Designing a minibinder against a SnoaL-like protein

The surface this binder covers belongs to a SnoaL-like domain-containing protein from Sphingomonadaceae. It combines strands, loops and a helix, with nonpolar patches among acidic side chains.

Target sequence: MEQALREMIDREAIRTCVARLARGEDRRSADLIRACWWPDARFDYGVHGGTFDAYLAWVVPGADAIKDTQHLLGQTHIELAGATARAETHVFSYHRVDMGEGDRDTCIGGRYLDTFEKRAGASAEPEWRIADRVMLYDWEQDWGAAADWSKGVMGYPFTADHFPGRAKGDYSEDWFAGNAA

Starting binder, 65 residues: MKRFFGGLTEEIMEELLELAETADDPESLRKSVRKVKKDNGVSLVAAYFFYDSHVYPKFMERMKR

The binder's third helix lies across target V47, W58, I66, V97 and M99, its second helix meets D64 and E101, and its opening loop reaches Y137. Every structure and outcome here is computed, and none comes from measurement. Each candidate adds binder mutations to the parent, the best design so far.

Does F50->V + D52->S weaken the interaction between binder and target?

Prediction: No, it tightens, and this candidate becomes the parent. V50 rests against target V47, which the phenylalanine only grazed. S52 keeps the hydrogen bond to target W58 while giving up contact with A63 and I66, and binder R3 gains backbone hydrogen bonds to target G46 and V47. Removing a negative charge near target D64 may help, but neither mutation is tested alone.

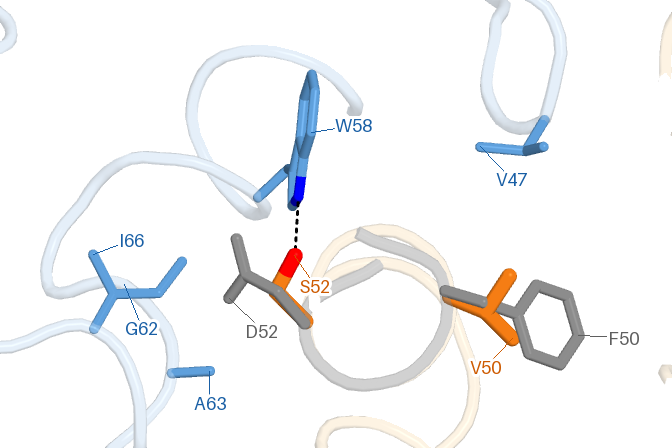
F50->V and D52->S, with old side chains gray, new ones orange, and target residues including V47, W58 and A63 blue. Only one of the repeated predictions is pictured each time, with dashes for its possible hydrogen bonds; a bond that most other predictions lack is treated as absent in the text.

Does the S32->A + R34->K variant weaken or strengthen the association?

Prediction: It does neither, so the parent stays. Position 32 has no lasting target contact either way. K34 lies against target G100 and E101 but loses the arginine's salt bridge to E101 and its contact with M99, suggesting that both are dispensable.

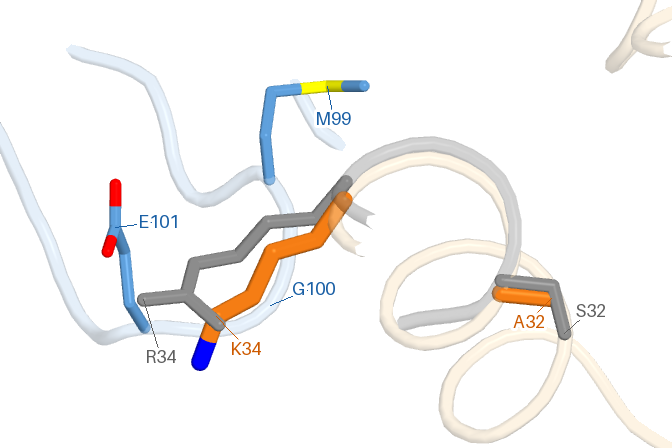
S32->A and R34->K with target M99, G100 and E101.

After K37->A + S43->T + F49->M, how well does the binder bind?

Prediction: Probably better, and this is the new parent. T43 keeps the serine's hydrogen bond to target E140 and adds packing there. M49 stays on target W58 and Y137 but leaves V47 and I108; a flexible chain may fit more easily than a ring. Position 37 remains out of contact, while neighboring K38 gains a salt bridge to target E101. The credit cannot be divided.

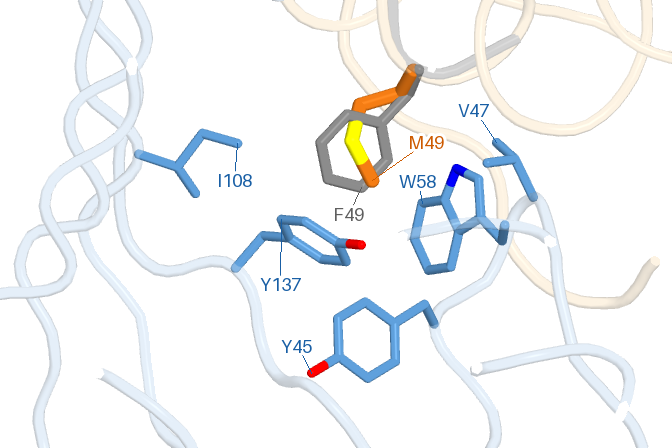
F49->M among target V47, W58, I108 and Y137.

Is binding impaired by M13->R + R34->K + H54->N?

Prediction: No, it is preserved, and the parent is kept. R13 only brushes target V47, as methionine did. K34 retains the salt bridge to E101 this time, and N54 takes over the histidine's hydrogen bond to the V47 backbone. Binder K38 loses its salt bridge at no evident cost.

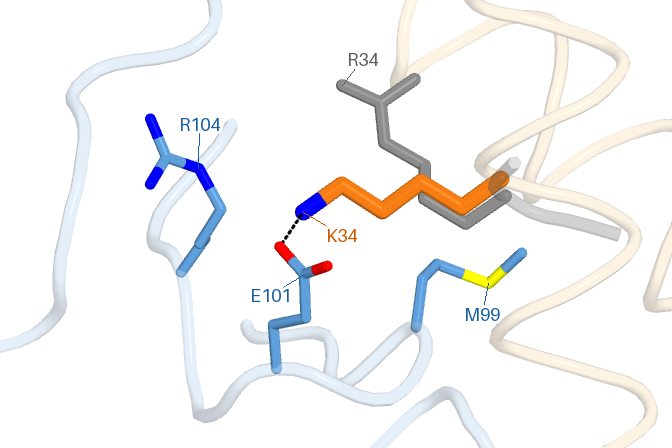
R34->K with target M99, E101 and R104.

Does M1->E + A46->G weaken the interaction?

Prediction: No, it is essentially unaffected, and neither mutation is retained. Position 1 has no stable contact, and glycine removes only a faint touch on target E140. Binder R3 loses its salt bridge to target D44, a hint that this pairing matters little.

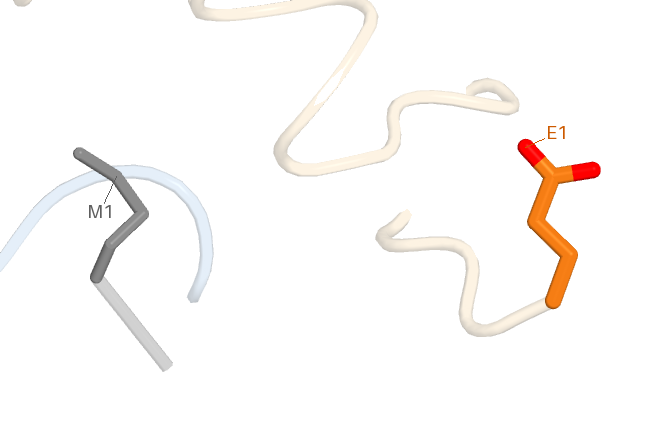
M1->E, with the old binder laid onto the new pose and no target residue near enough to draw.

Does the S52->F + S53->L variant weaken or strengthen the association?

Prediction: It weakens it greatly and is discarded. F52 trades the hydrogen bond to target W58 for packing on W58, G62, A63 and I66. L53 adds target V47 to the serine's contacts with H48 and W58. Despite the extra contact, these bulky side chains probably crowd a place where the helix sits close to the target, and binder Y51 loses touch with A63.

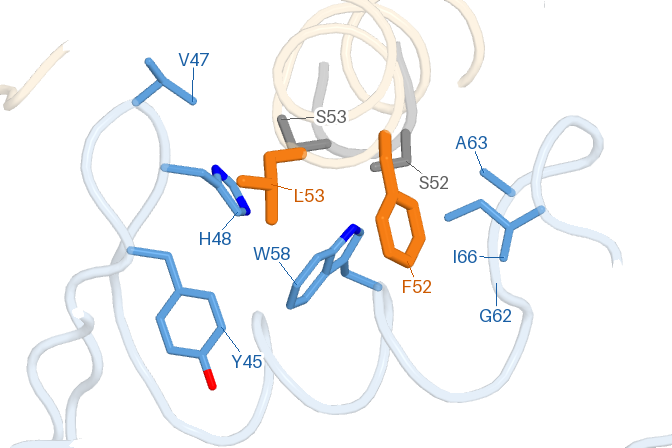
S52->F and S53->L against target H48, W58, A63 and I66.

After F5->L + R62->K, how well does the binder bind?

Prediction: Probably about as well as before, leaving the parent in place. L5 covers target Y137 and E140 as phenylalanine did, so a ring seems unnecessary here. Binder position 62 does not engage the target with either side chain.

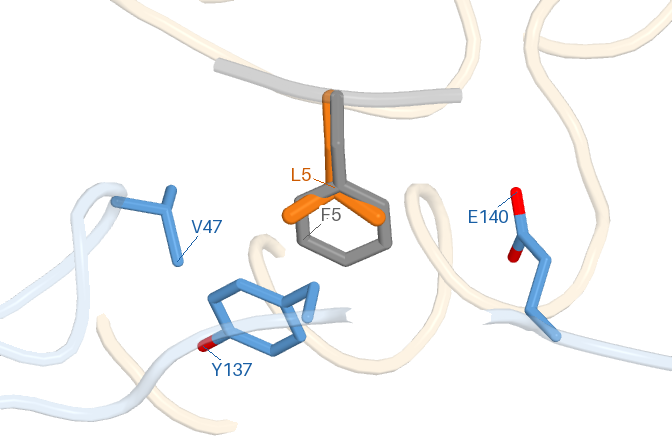
F5->L beside target Y137 and E140.

Is binding impaired by R3->K + F5->D + A46->G?

Prediction: No, it holds level, and the parent is unchanged. R3 had bonded to target D44, V47 and M135, and F5 had covered Y137 and E140, yet none of the new residues keeps a steady contact. The opening loop apparently contributes less than its contacts suggest.

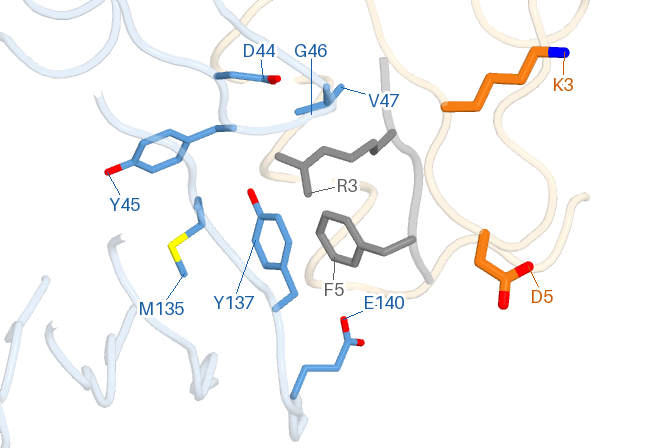
R3->K and F5->D with target D44, V47, M135 and Y137.

Does M1->E + P26->A + Y48->M weaken the interaction?

Prediction: No, it is about the same, and the parent stands. M48 keeps the tyrosine's packing on target I66, H95 and V97, but loses M99 and the hydrogen bond to T106. A long nonpolar chain seems sufficient in this pocket. Position 1 stays free, and position 26 still just skims target D64.

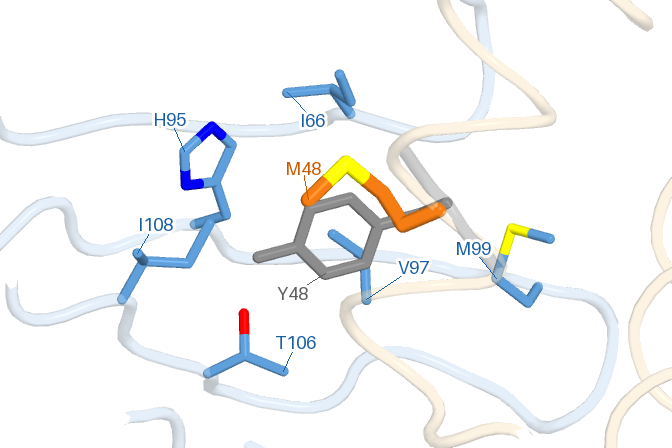
Y48->M among target I66, H95, V97 and T106.

Does the K38->V + Y48->A variant weaken or strengthen the association?

Prediction: It weakens it sharply and is dropped. A48 touches target V97 and M99 but cannot reach I66, H95 or T106, and binder L44 slips off V97, M99 and R104. V38 forfeits the salt bridge to E101, but that was lost harmlessly before, so the underfilled pocket is the likelier cause.

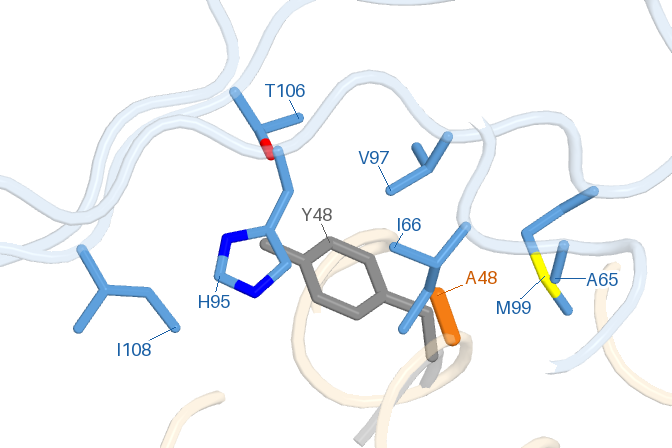
Y48->A with target I66, H95, V97, M99 and T106.

After L44->A + Y48->F, how well does the binder bind?

Prediction: Probably far less well, so the parent remains. Leucine spanned target V97, M99, R104, T106 and D142, whereas A44 reaches only D142. F48 still packs on I66, H95 and V97 but loses M99 and the T106 hydrogen bond. Since methionine tolerated those same losses, suspicion falls mainly on shortening L44, though it is not isolated.

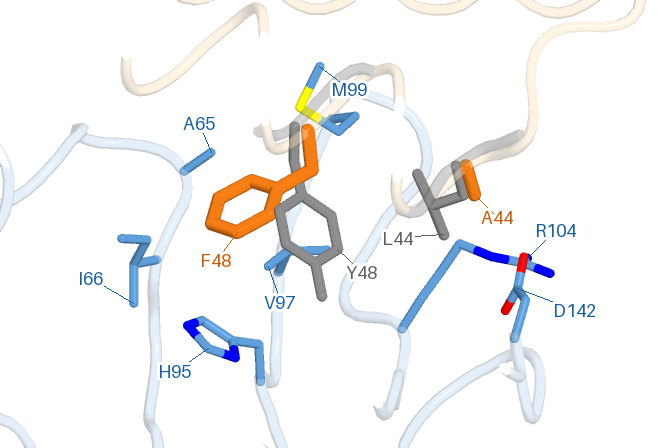
L44->A and Y48->F with target H95, V97, M99, R104 and D142.

Is binding impaired by F4->M + S52->E + Y56->F?

Prediction: Yes, it is impaired, and the candidate is set aside. M4 leaves target V47, while F56 preserves the tyrosine's packing on A63 and D64. E52 presses on W58 and A63 without the serine's hydrogen bond. Its size and charge may suit this spot poorly, consistent with serine faring best there, but the loss at position 4 could also count.

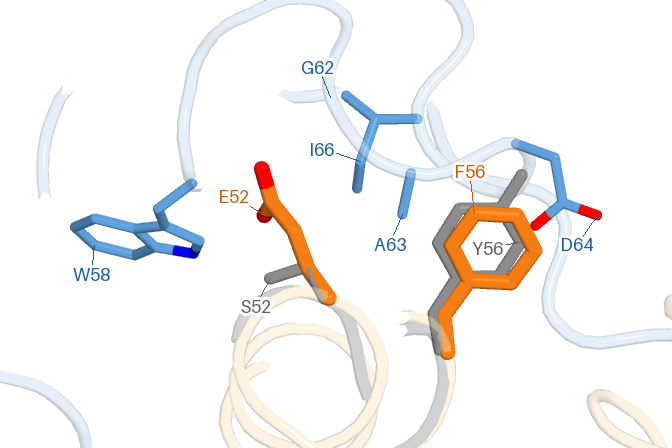
S52->E and Y56->F near target W58, A63 and D64.

Does R30->D + Y51->M + S53->T weaken the interaction?

Prediction: Yes, severely, and the parent is kept. No reliable bound arrangement emerges, so the new contacts are unknown. In the parent, R30 forms a salt bridge with target D64, Y51 hydrogen-bonds to that same residue, and S53 nestles against H48 and W58. Aspartate at position 30 would plausibly repel D64 just as the tyrosine's bond disappears.

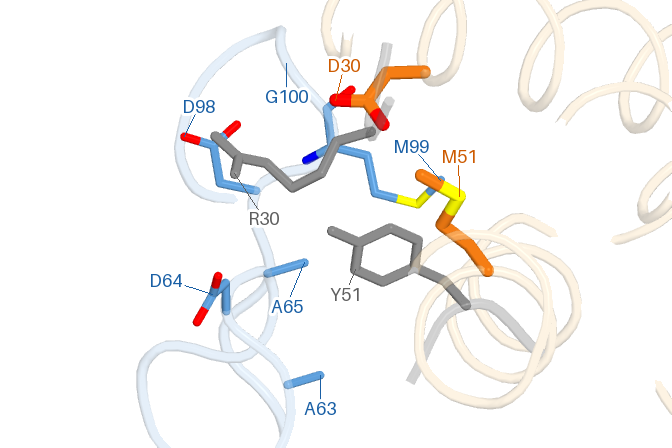
R30->D and Y51->M with target D64, A65, D98 and M99.

Does the L8->V + R34->L + Y51->F variant weaken or strengthen the association?

Prediction: It weakens it and is not adopted. F51 keeps packing on target A63, A65 and M99 but lacks the hydroxyl that bonded to D64. L34 touches M99 and E101 without a salt bridge, and V8 loses a marginal contact with V47. Position 34 has shed its bridge before without penalty, which points tentatively to the missing hydroxyl.

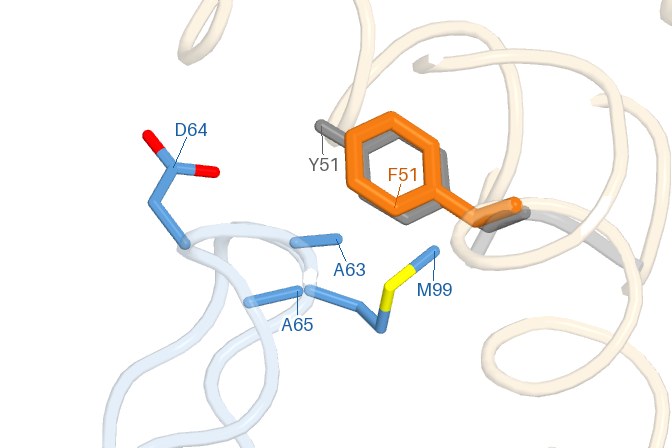
Y51->F beside target A63, D64, A65 and M99.

After R3->L + R30->M, how well does the binder bind?

Prediction: Probably less well, and the parent stays. L3 loses the arginine's contacts, as K3 did without harm. M30 still lies on target A65 and M99, but the D64 salt bridge and the hydrogen bond to the D98 backbone vanish. Binder Y51 also stops packing on D64. The arginine at position 30 is therefore the likelier loss.

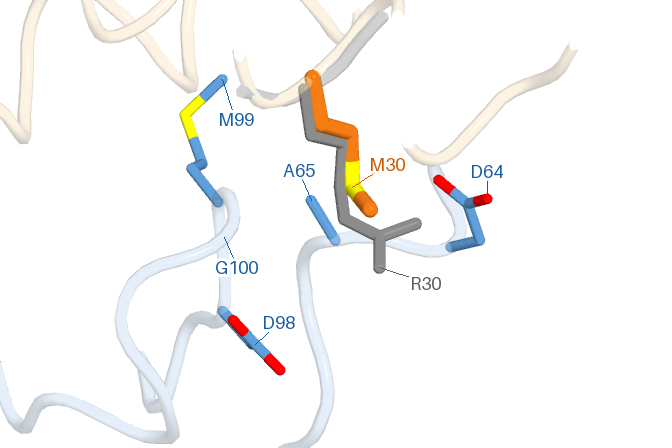
R30->M with target D64, A65, D98 and M99.

The best design overall carries K37->A + S43->T + F49->M + F50->V + D52->S. It is predicted to bind far better than the starting binder, with a confidently modelled interface.

Final sequence: MKRFFGGLTEEIMEELLELAETADDPESLRKSVRKVAKDNGVTLVAAYMVYSSHVYPKFMERMKR

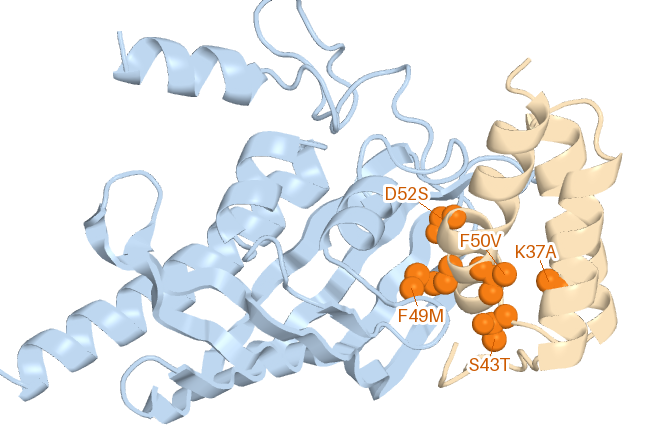
The final complex, target pale blue and binder pale orange, with side chains that differ from the start as orange spheres.

What does this target want from a binder? Reading across mutations that always came in groups, the predictions favor substantial nonpolar side chains over target I66, H95, V97 and M99: leucine at binder position 44, and tyrosine or methionine at 48. They favor polar partners for target D64, supplied by R30 and the hydroxyl of Y51. Beside target W58 they favor small serines at 52 and 53, with S52 making a hydrogen bond. T43, M49 and V50 accompany the predicted gains, while positions 3 and 5 are forgiving, and lysine can replace R34.

The predictions argue against alanine at 44 or 48, bulk at 52 and 53, acidic residues at 30 or 52, and removing the groups that bond to target D64.